# Nanobody variants against a TNase-like domain-containing protein

The target is a TNase-like domain-containing protein from Alphaproteobacteria.

Target sequence: MILLAAALACAPVATDGDSIRLCSGERVRLLGVDAPELGGCHPRGRHCAPGDPIASRDNLRRLIEGKALKIERIAKDRYGRTIARVRVNGRDLSCAQLAGGFAIYRRDWDNGLRIWKECGR

Starting nanobody, numbered sequentially along the chain: EVQLVESGGGLVKPGGSLRLSCAASGFTFSPSMMFWFRQAPGKEREFVSAIMSNGVTLYADSVKGRFTISRDNAKNSLYLQMNSLRAEDTAVYYCVTTQNVDGDIKTYWGQGTLVTVSS

The two are predicted to dock like this:
Amino acid sequence: MILLAAALACAPVATDGDSIRLCSGERVRLLGVDAPELGGCHPRGRHCAPGDPIASRDNLRRLIEGKALKIERIAKDRYGRTIARVRVNGRDLSCAQLAGGFAIYRRDWDNGLRIWKECGR
Amino acid sequence: EVQLVESGGGLVKPGGSLRLSCAASGFTFSPSMMFWFRQAPGKEREFVSAIMSNGVTLYADSVKGRFTISRDNAKNSLYLQMNSLRAEDTAVYYCVTTQNVDGDIKTYWGQGTLVTVSS
């Protein structure tokens, strides 16, 4: 008898409130938003997103769980992550995180100013 | 229940000024993105300005330098100061917010306030 392992199906995983790891191993960062980080805000004196990093990650996890992701890849950051617009059911995930108060908008991270028009539609 | 009520529209001559207000209720205002949109007769609605929860402001190119968005979180109010008005600014102006409701995004629009720029 051959037992098929239920874990054969890989699914994208929210690693924090603005980041998703794809089954390919590709790391995707949501365009134009900054989520609160575990352990507080310390890296190099940057202005930090306020809020609960676990709640932020869990909201993104809920938004993507069991859903097809539509990914528009924009750029790579200096760490090799793909900066992208990601949609689920036609809804932009950067906008979803902003609307729930789980991330803040960073204009200098919004390549081509794509996110701000989207969130008012 | 989300409510957005705009006021301050009216008739103004070119070069004039108006200040629009939006009273918001039924949601937590301070963490919310707030927007102004407008719709001119016979045209599609268009983005005018946005203010994010962290105070970052955004403007359509057609209004940059003339319009100023602001908010007062203590009063749950959104404002648009419109200066150097032009005939092309004639439109119904809408206060807009987008909220995360049960894992979905819902966009709420006010009733609008009419701005007419005419000699």

All structures and binding effects described here are computed, and none has been checked by experiment.

1. Thr98→Lys changes a binder CDR3 residue that hydrogen-bonds to the backbone of target Cys119. Predicted binding is essentially unchanged, and the starting design stays. The lysine bonds to the backbones of target Cys119 and Arg121 and lies against Cys119 and Gly120. However, binder Thr107 loses its hold on target Arg121, and binder Ile105 no longer rests against target Arg91, so gains and losses may cancel.

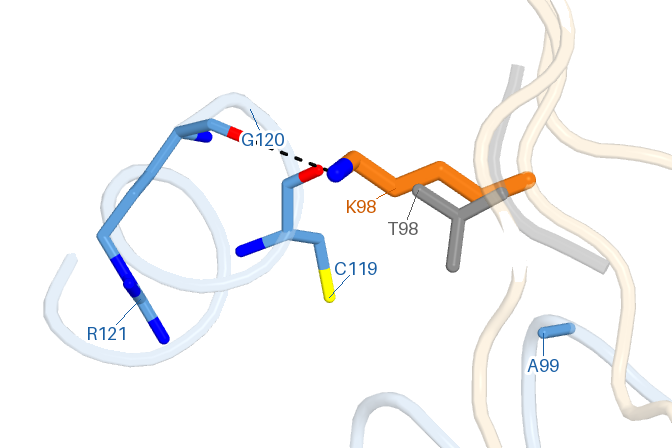
Thr98→Lys, with the old side chain in gray, the new one in orange, and target Ala99, Cys119, Gly120 and Arg121 in blue. The close-ups each come from a single predicted structure, whose polar contacts are dashed; some don't hold up in repeat predictions, and the text doesn't count them.

2. Asp104→Glu lengthens the CDR3 side chain that forms a salt bridge with target Arg91. Computed binding goes down sharply, and the swap is dropped. The variant cannot be placed reliably on the target. Since the negative charge is preserved and there are no contacts to inspect, the size of the loss is unexplained.

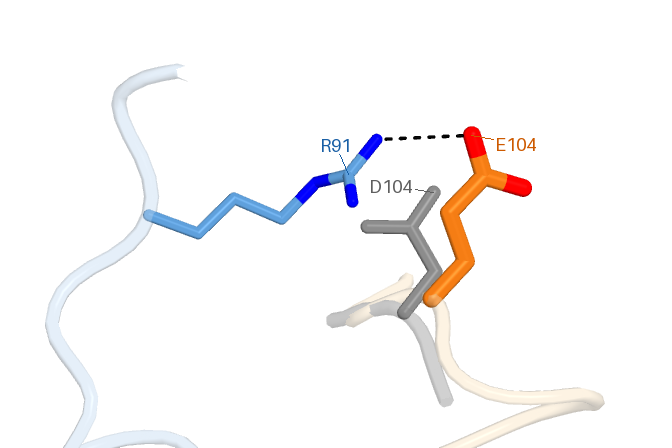
Asp104→Glu beside target Arg91.

3. Leu58→Pro replaces a CDR2 leucine that touches target Tyr105, Arg107 and Trp116. The variant outperforms the start in silico and becomes the best design so far. Proline keeps only the Trp116 contact, while binder Asn100 gains a hydrogen bond to target Asn59 and loses contact with target Gly100. The contacts give no clear reason for the gain, though they suggest that Trp116 is the partner that matters at this position.

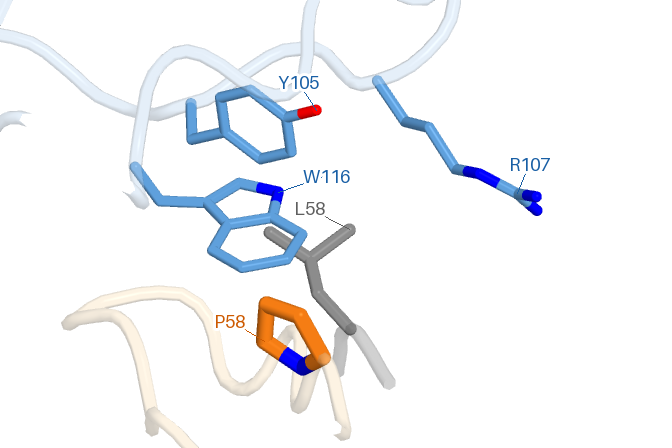
Leu58→Pro with target Tyr105, Arg107 and Trp116.

4. Pro31→Ala + Asn100→Ser alters two binder loops. The CDR1 proline grazes target Leu98 and Gly101, and the CDR3 asparagine hydrogen-bonds to target Asn59 and the Ala96 backbone. Predicted binding is reduced, so neither swap is kept. Alanine makes no lasting contact, and serine trades the hydrogen bonds for contact with target Ala99. Binder Met52 and Asn54 also lose interactions with target Tyr105. These losses may account for the decline, but either swap could be responsible.

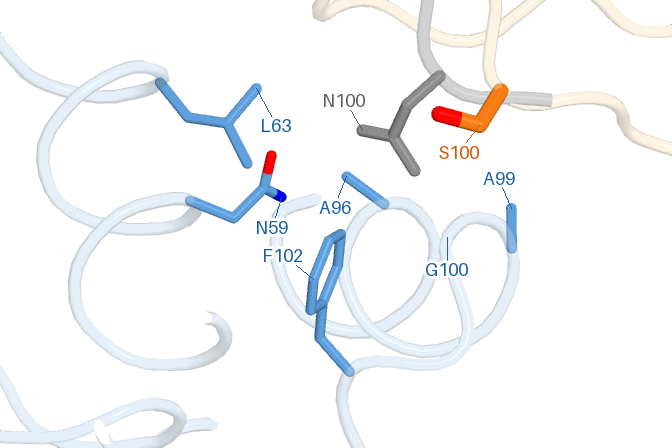
Asn100→Ser near target Asn59, Ala96, Ala99 and Gly100.

5. Phe35→Ser + Asn54→Phe removes an aromatic ring from CDR1 and adds one to CDR2. The original phenylalanine covers target Cys119 and Gly120, while the asparagine touches target Ile104 and hydrogen-bonds to the Tyr105 backbone. The pair is expected to hurt binding badly and is discarded. No dependable arrangement of the complex emerges. Losing either the nonpolar cover or the hydrogen bond could be the cause.

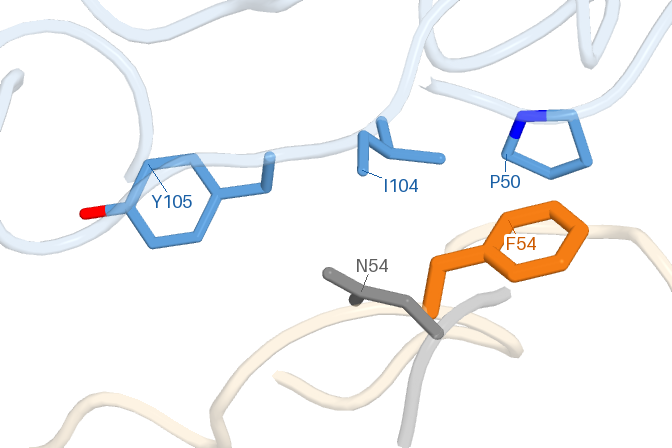
Asn54→Phe with target Pro50, Ile104 and Tyr105.

6. Ser32→Tyr + Ile105→Glu replaces a CDR1 serine that brushes target Ala99 and a CDR3 isoleucine that rests on target Arg91 and Ala96. In silico, the variant scores far below the best design so far and is not kept. Its placement on the target is uncertain. A charged group may be costly against the nonpolar alanine, and tyrosine may be too bulky for the serine's spot, but the effects cannot be separated.

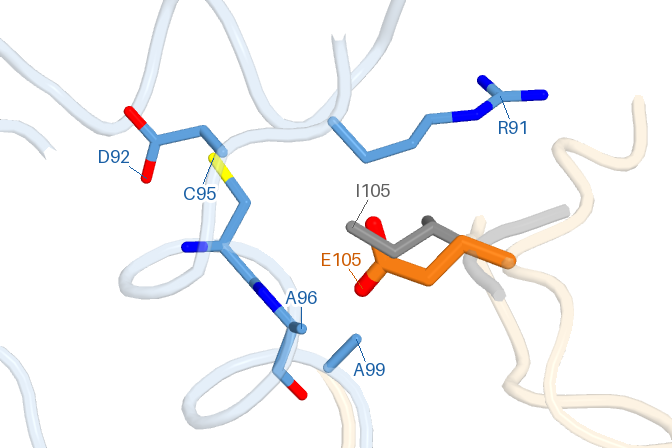
Ile105→Glu, with the variant superimposed on the earlier design's pose, near target Arg91, Asp92, Cys95, Ala96 and Ala99.

7. Met33→Tyr + Val56→Met enlarges two binder side chains. The CDR1 methionine nestles against target Leu98, Ala99 and Cys119, and the CDR2 valine touches target Tyr105. Computed binding falls steeply, and both swaps are left behind. The modeled complex is too uncertain to show contacts. A rigid ring may not fit where flexible methionine does, although the CDR2 swap could also contribute.

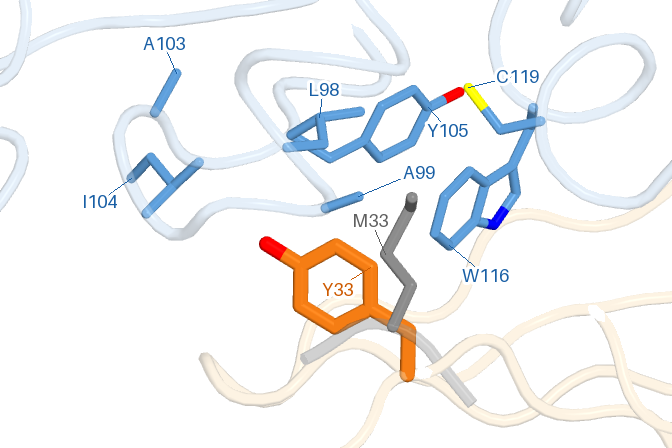
Met33→Tyr among target residues including Leu98, Ala99, Trp116 and Cys119.

8. Met33→Gln changes only the binder methionine that meets target Leu98, Ala99 and Cys119. Predicted binding is greatly reduced, so methionine stays. There is again no trustworthy bound structure. Glutamine has a similar length and flexibility but ends in a polar amide, which suggests that this patch of helical residues needs a nonpolar partner.

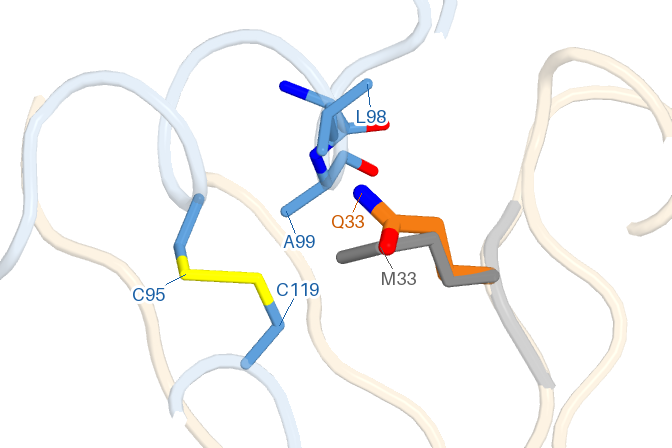
Met33→Gln, with the variant overlaid on the earlier design's pose, beside target Cys95, Leu98, Ala99 and Cys119.

9. Ile105→Leu moves the branch point of the CDR3 side chain lying on target Arg91 and Ala96. Computed binding holds about level, and isoleucine is retained. Leucine keeps both contacts and adds target Cys95, while binder Asn100 loses its hydrogen bond to target Asn59. The site appears to accept either shape of aliphatic side chain.

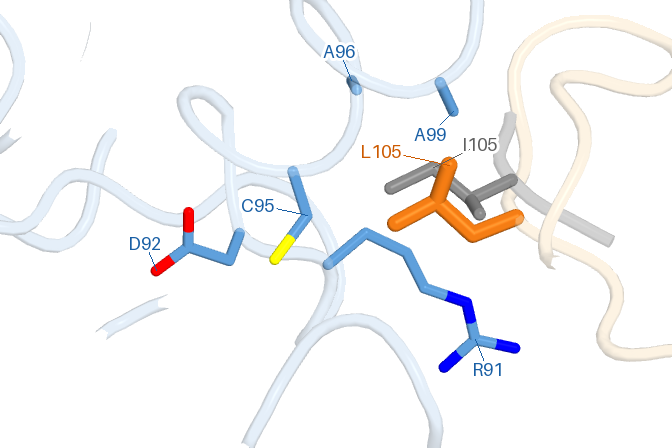
Ile105→Leu with target Arg91, Asp92, Cys95, Ala96 and Ala99.

10. Ser32→Val + Pro58→Leu changes the binder serine at the edge of target Ala99 and the binder proline against target Trp116. The variant underperforms by a wide margin in silico and is set aside. It yields no reliable binding geometry. Because the starting design forms a defined interface with Leu58, suspicion falls mainly on the branched valine, which may disturb CDR1.

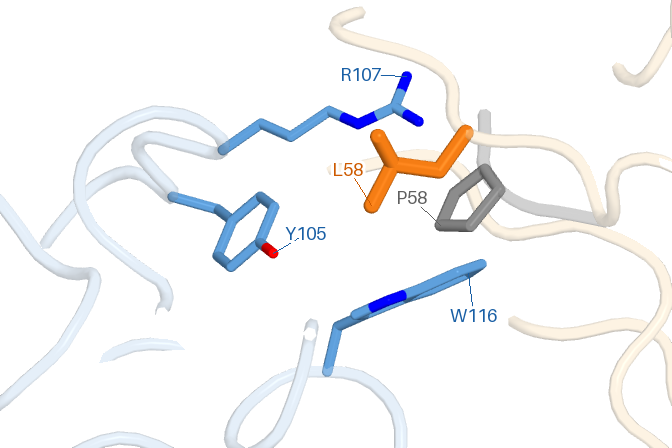
Pro58→Leu beside target Tyr105, Arg107 and Trp116.

11. Thr98→Lys + Lys106→Arg makes two swaps in CDR3. The threonine hydrogen-bonds to the backbone of target Cys119, whereas binder Lys106 has no consistent target partner. Predicted binding drops heavily, and neither swap is carried forward. No convincing complex is available to explain why. Thr98→Lys alone is neutral in variant 1, so the arginine, or the combination with binder Pro58, may be at fault.

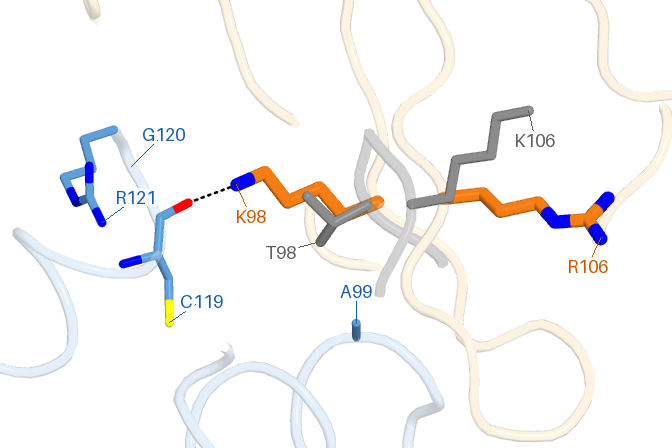
Thr98→Lys + Lys106→Arg with target Ala99, Cys119, Gly120 and Arg121.

12. Ser32→Phe puts a large ring in place of the CDR1 serine that lightly touches target Ala99. This is expected to hurt binding, and serine remains. The ring still only skims Ala99, but the surrounding contacts shift. Binder Met33 exchanges target Cys119 for Trp116, binder Trp109 takes over from Phe35 at target Gly120, and binder Asn54 loses its bond to the target backbone. Extra bulk here seems to unsettle the interface while adding little of its own.

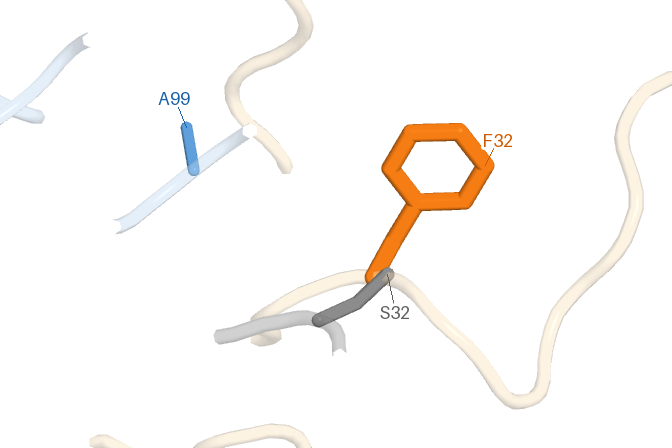
Ser32→Phe next to target Ala99.

13. Asn100→Leu exchanges the CDR3 amide that hydrogen-bonds to target Asn59 and the Ala96 backbone for a hydrocarbon of similar size. Computed binding goes up, making this the best design so far, with Pro58 and Leu100 together. Leucine gives up the hydrogen bonds and settles against target Ala99 and Gly100. These small helical residues probably offer a shallow surface where nonpolar burial is worth more than polar bonds that compete with water.

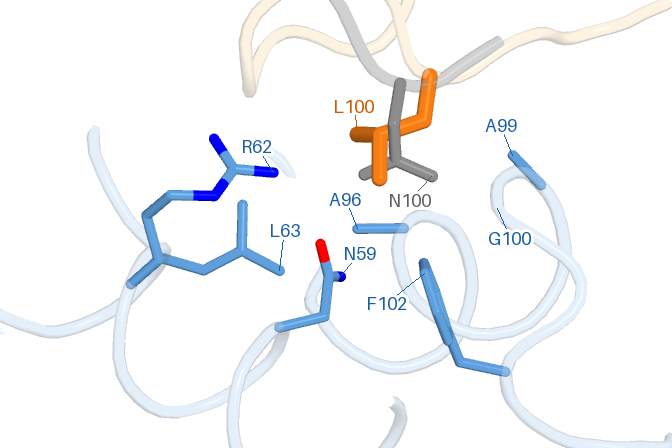
Asn100→Leu among target residues including Asn59, Ala96, Ala99 and Gly100.

14. Asp104→Glu is now applied to the design carrying Pro58 and Leu100, where the aspartate both leans on target Arg91 and forms a salt bridge with it. Predicted binding is about the same, so aspartate stays. Glutamate preserves the salt bridge without the additional packing. The contrast with variant 2 suggests that tolerance for the longer acid depends on the rest of the binder.

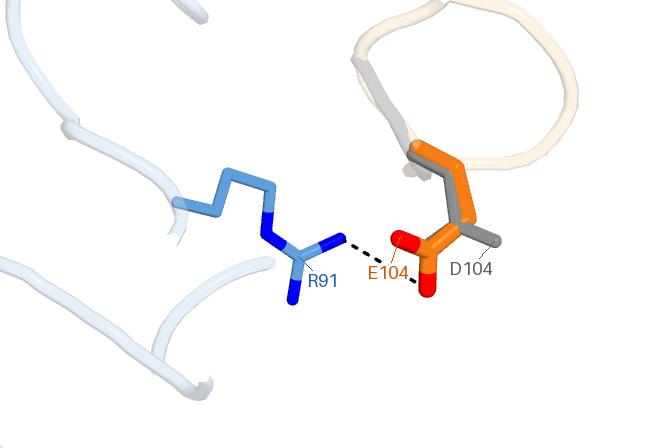
Asp104→Glu with target Arg91.

15. Pro58→Leu + Thr98→Lys replaces the binder proline on target Trp116 and the binder threonine bonded to the backbone of target Cys119. Predicted binding is improved, and this becomes the best design so far. Leucine keeps the Trp116 contact, while lysine lies along Cys119 and bonds to the backbones of target Cys119 and Arg121. Binder Leu100 gains a backbone-to-backbone hydrogen bond with target Ala99, though binder Met33, Phe35 and Phe37 lose some packing around target Cys119 and Gly120. Neither swap earns the credit alone. Still, this design differs from variant 1 only by Leu100, which suggests that Lys98 and Leu100 work well together.

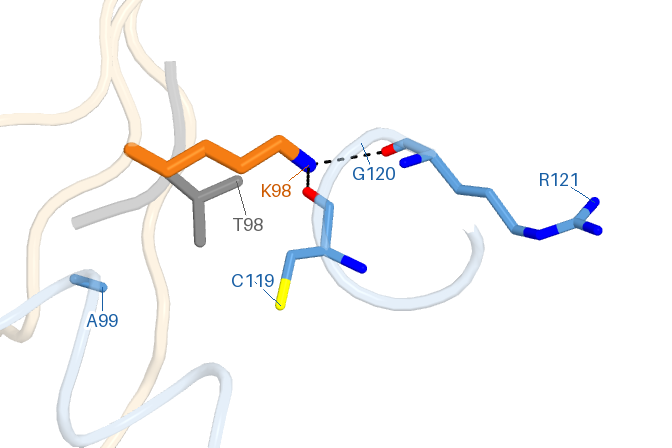
Thr98→Lys beside target Ala99, Cys119, Gly120 and Arg121.

16. Lys98→Val shortens the CDR3 side chain that reaches the backbones of target Cys119 and Arg121. The variant scores below the best design so far in silico, and lysine is kept. Valine makes only glancing contact with target Ala99 and Cys119, and binder Leu100 loses its backbone hydrogen bond. The packing lost in variant 15 returns, but apparently does not make up for the missing polar interactions.

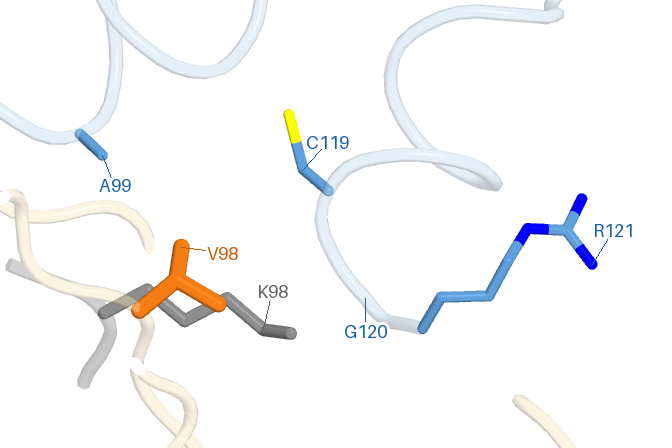
Lys98→Val with target Ala99, Cys119, Gly120 and Arg121.

17. Leu100→Met substitutes an unbranched chain for the binder leucine that covers target Ala96, Ala99 and Gly100 and shares a backbone hydrogen bond with Ala99. Computed binding goes down, so the swap is rejected. Methionine retains only the Ala96 contact. Being nonpolar seems insufficient here, and leucine's compact, branched end probably fits the helix surface better.

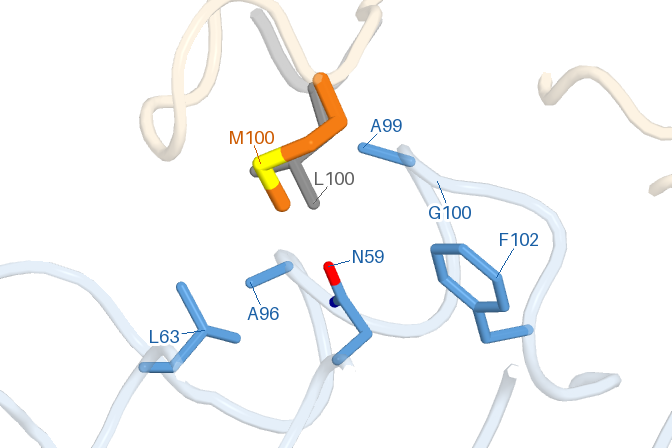
Leu100→Met near target Ala96, Ala99, Gly100 and Phe102.

18. Leu100→Thr places a smaller, polar residue where the same leucine spans target Ala96, Ala99 and Gly100. Predicted binding is strongly reduced, and leucine stays. Threonine hydrogen-bonds to the backbones of target Ala96 and Gly100, but the leucine's packing and backbone bond disappear, and binder Ile105 loses contact with target Ala99. As in variant 13, covering this surface appears more valuable than making side-chain hydrogen bonds to it.

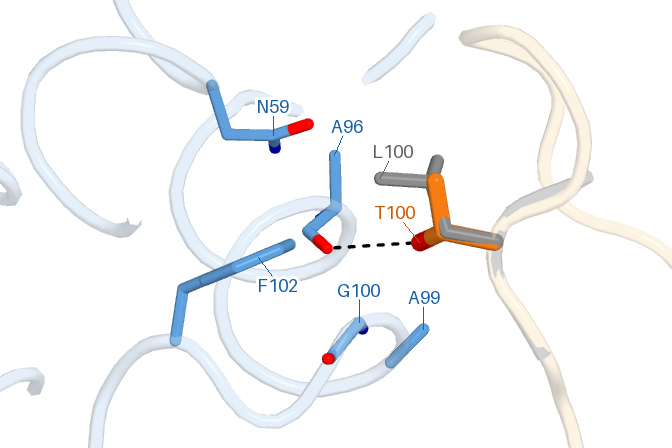
Leu100→Thr with target Asn59, Ala96, Ala99, Gly100 and Phe102.

19. Asn54→Asp introduces a negative charge at the CDR2 residue that touches target Ile104 and hydrogen-bonds to the backbone of target Tyr105. The variant underperforms in silico and is not adopted. Aspartate loses both interactions and is left just brushing Tyr105. The two side chains have nearly the same shape, so the likely cause is the loss of the amide's hydrogen-bond donor or the cost of partly burying a charge.

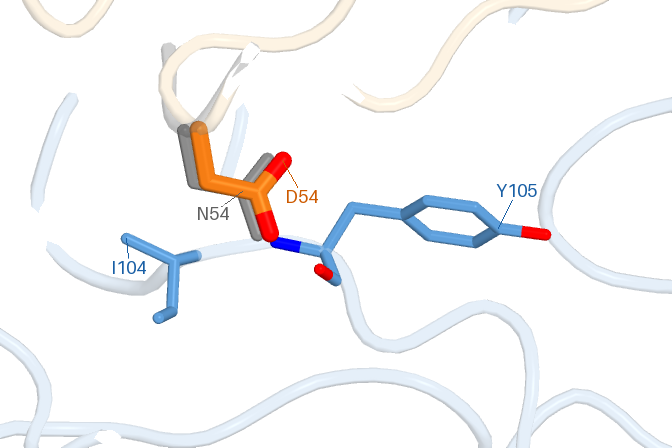
Asn54→Asp beside target Ile104 and Tyr105.

The best design overall is variant 15, which differs from the start by Thr98→Lys + Asn100→Leu. Its predicted binding is far better than that of the start, and its interface is modeled with confidence.

Final sequence: EVQLVESGGGLVKPGGSLRLSCAASGFTFSPSMMFWFRQAPGKEREFVSAIMSNGVTLYADSVKGRFTISRDNAKNSLYLQMNSLRAEDTAVYYCVTKQLVDGDIKTYWGQGTLVTVSS

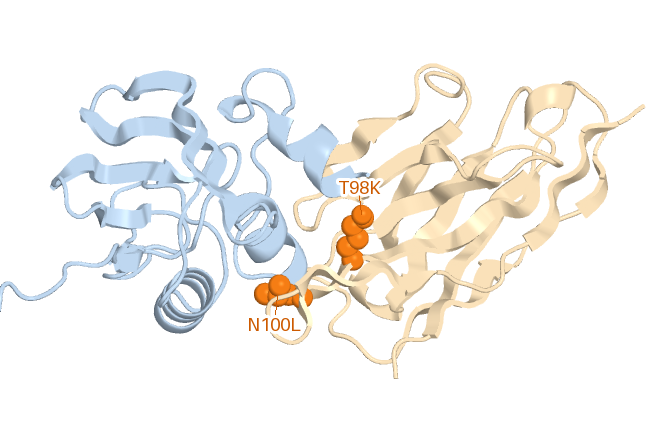
The whole final complex, with the target in pale blue, the binder in pale orange, and the side chains that differ from the start as orange spheres.

In CDR3, the predictions favor nonpolar cover over the target helix carrying Ala96, Ala99 and Gly100, with polar anchors nearby. Leucine is the best residue tried at binder position 100, and either isoleucine or leucine serves at 105. Alongside Leu100, binder Lys98 is favored, probably because it can reach the backbones of target Cys119 and Arg121. An acid at binder position 104 pairs with target Arg91, and aspartate is the more dependable choice.

In CDR1 and CDR2, the predictions favor the flexible, nonpolar Met33 against target Leu98 and Ala99, and the neutral amide of Asn54 at the backbone of target Tyr105. Binder Phe35, Phe47, Ala50, Met52 and Leu58 form a hydrophobic surface around target Trp116, while binder Met52 and Val56 meet target Tyr105, although most of these positions are not varied individually.

The predictions argue against glutamine at binder position 33, a bulky residue at 32, an acid at 54, valine at 98, and methionine or small polar residues at 100. Tyrosine at 33, serine at 35 and glutamate at 105 are also suspect, but only on the evidence of paired swaps. Above all, they discourage trading the leucine's close fit on the target helix for side-chain hydrogen bonds.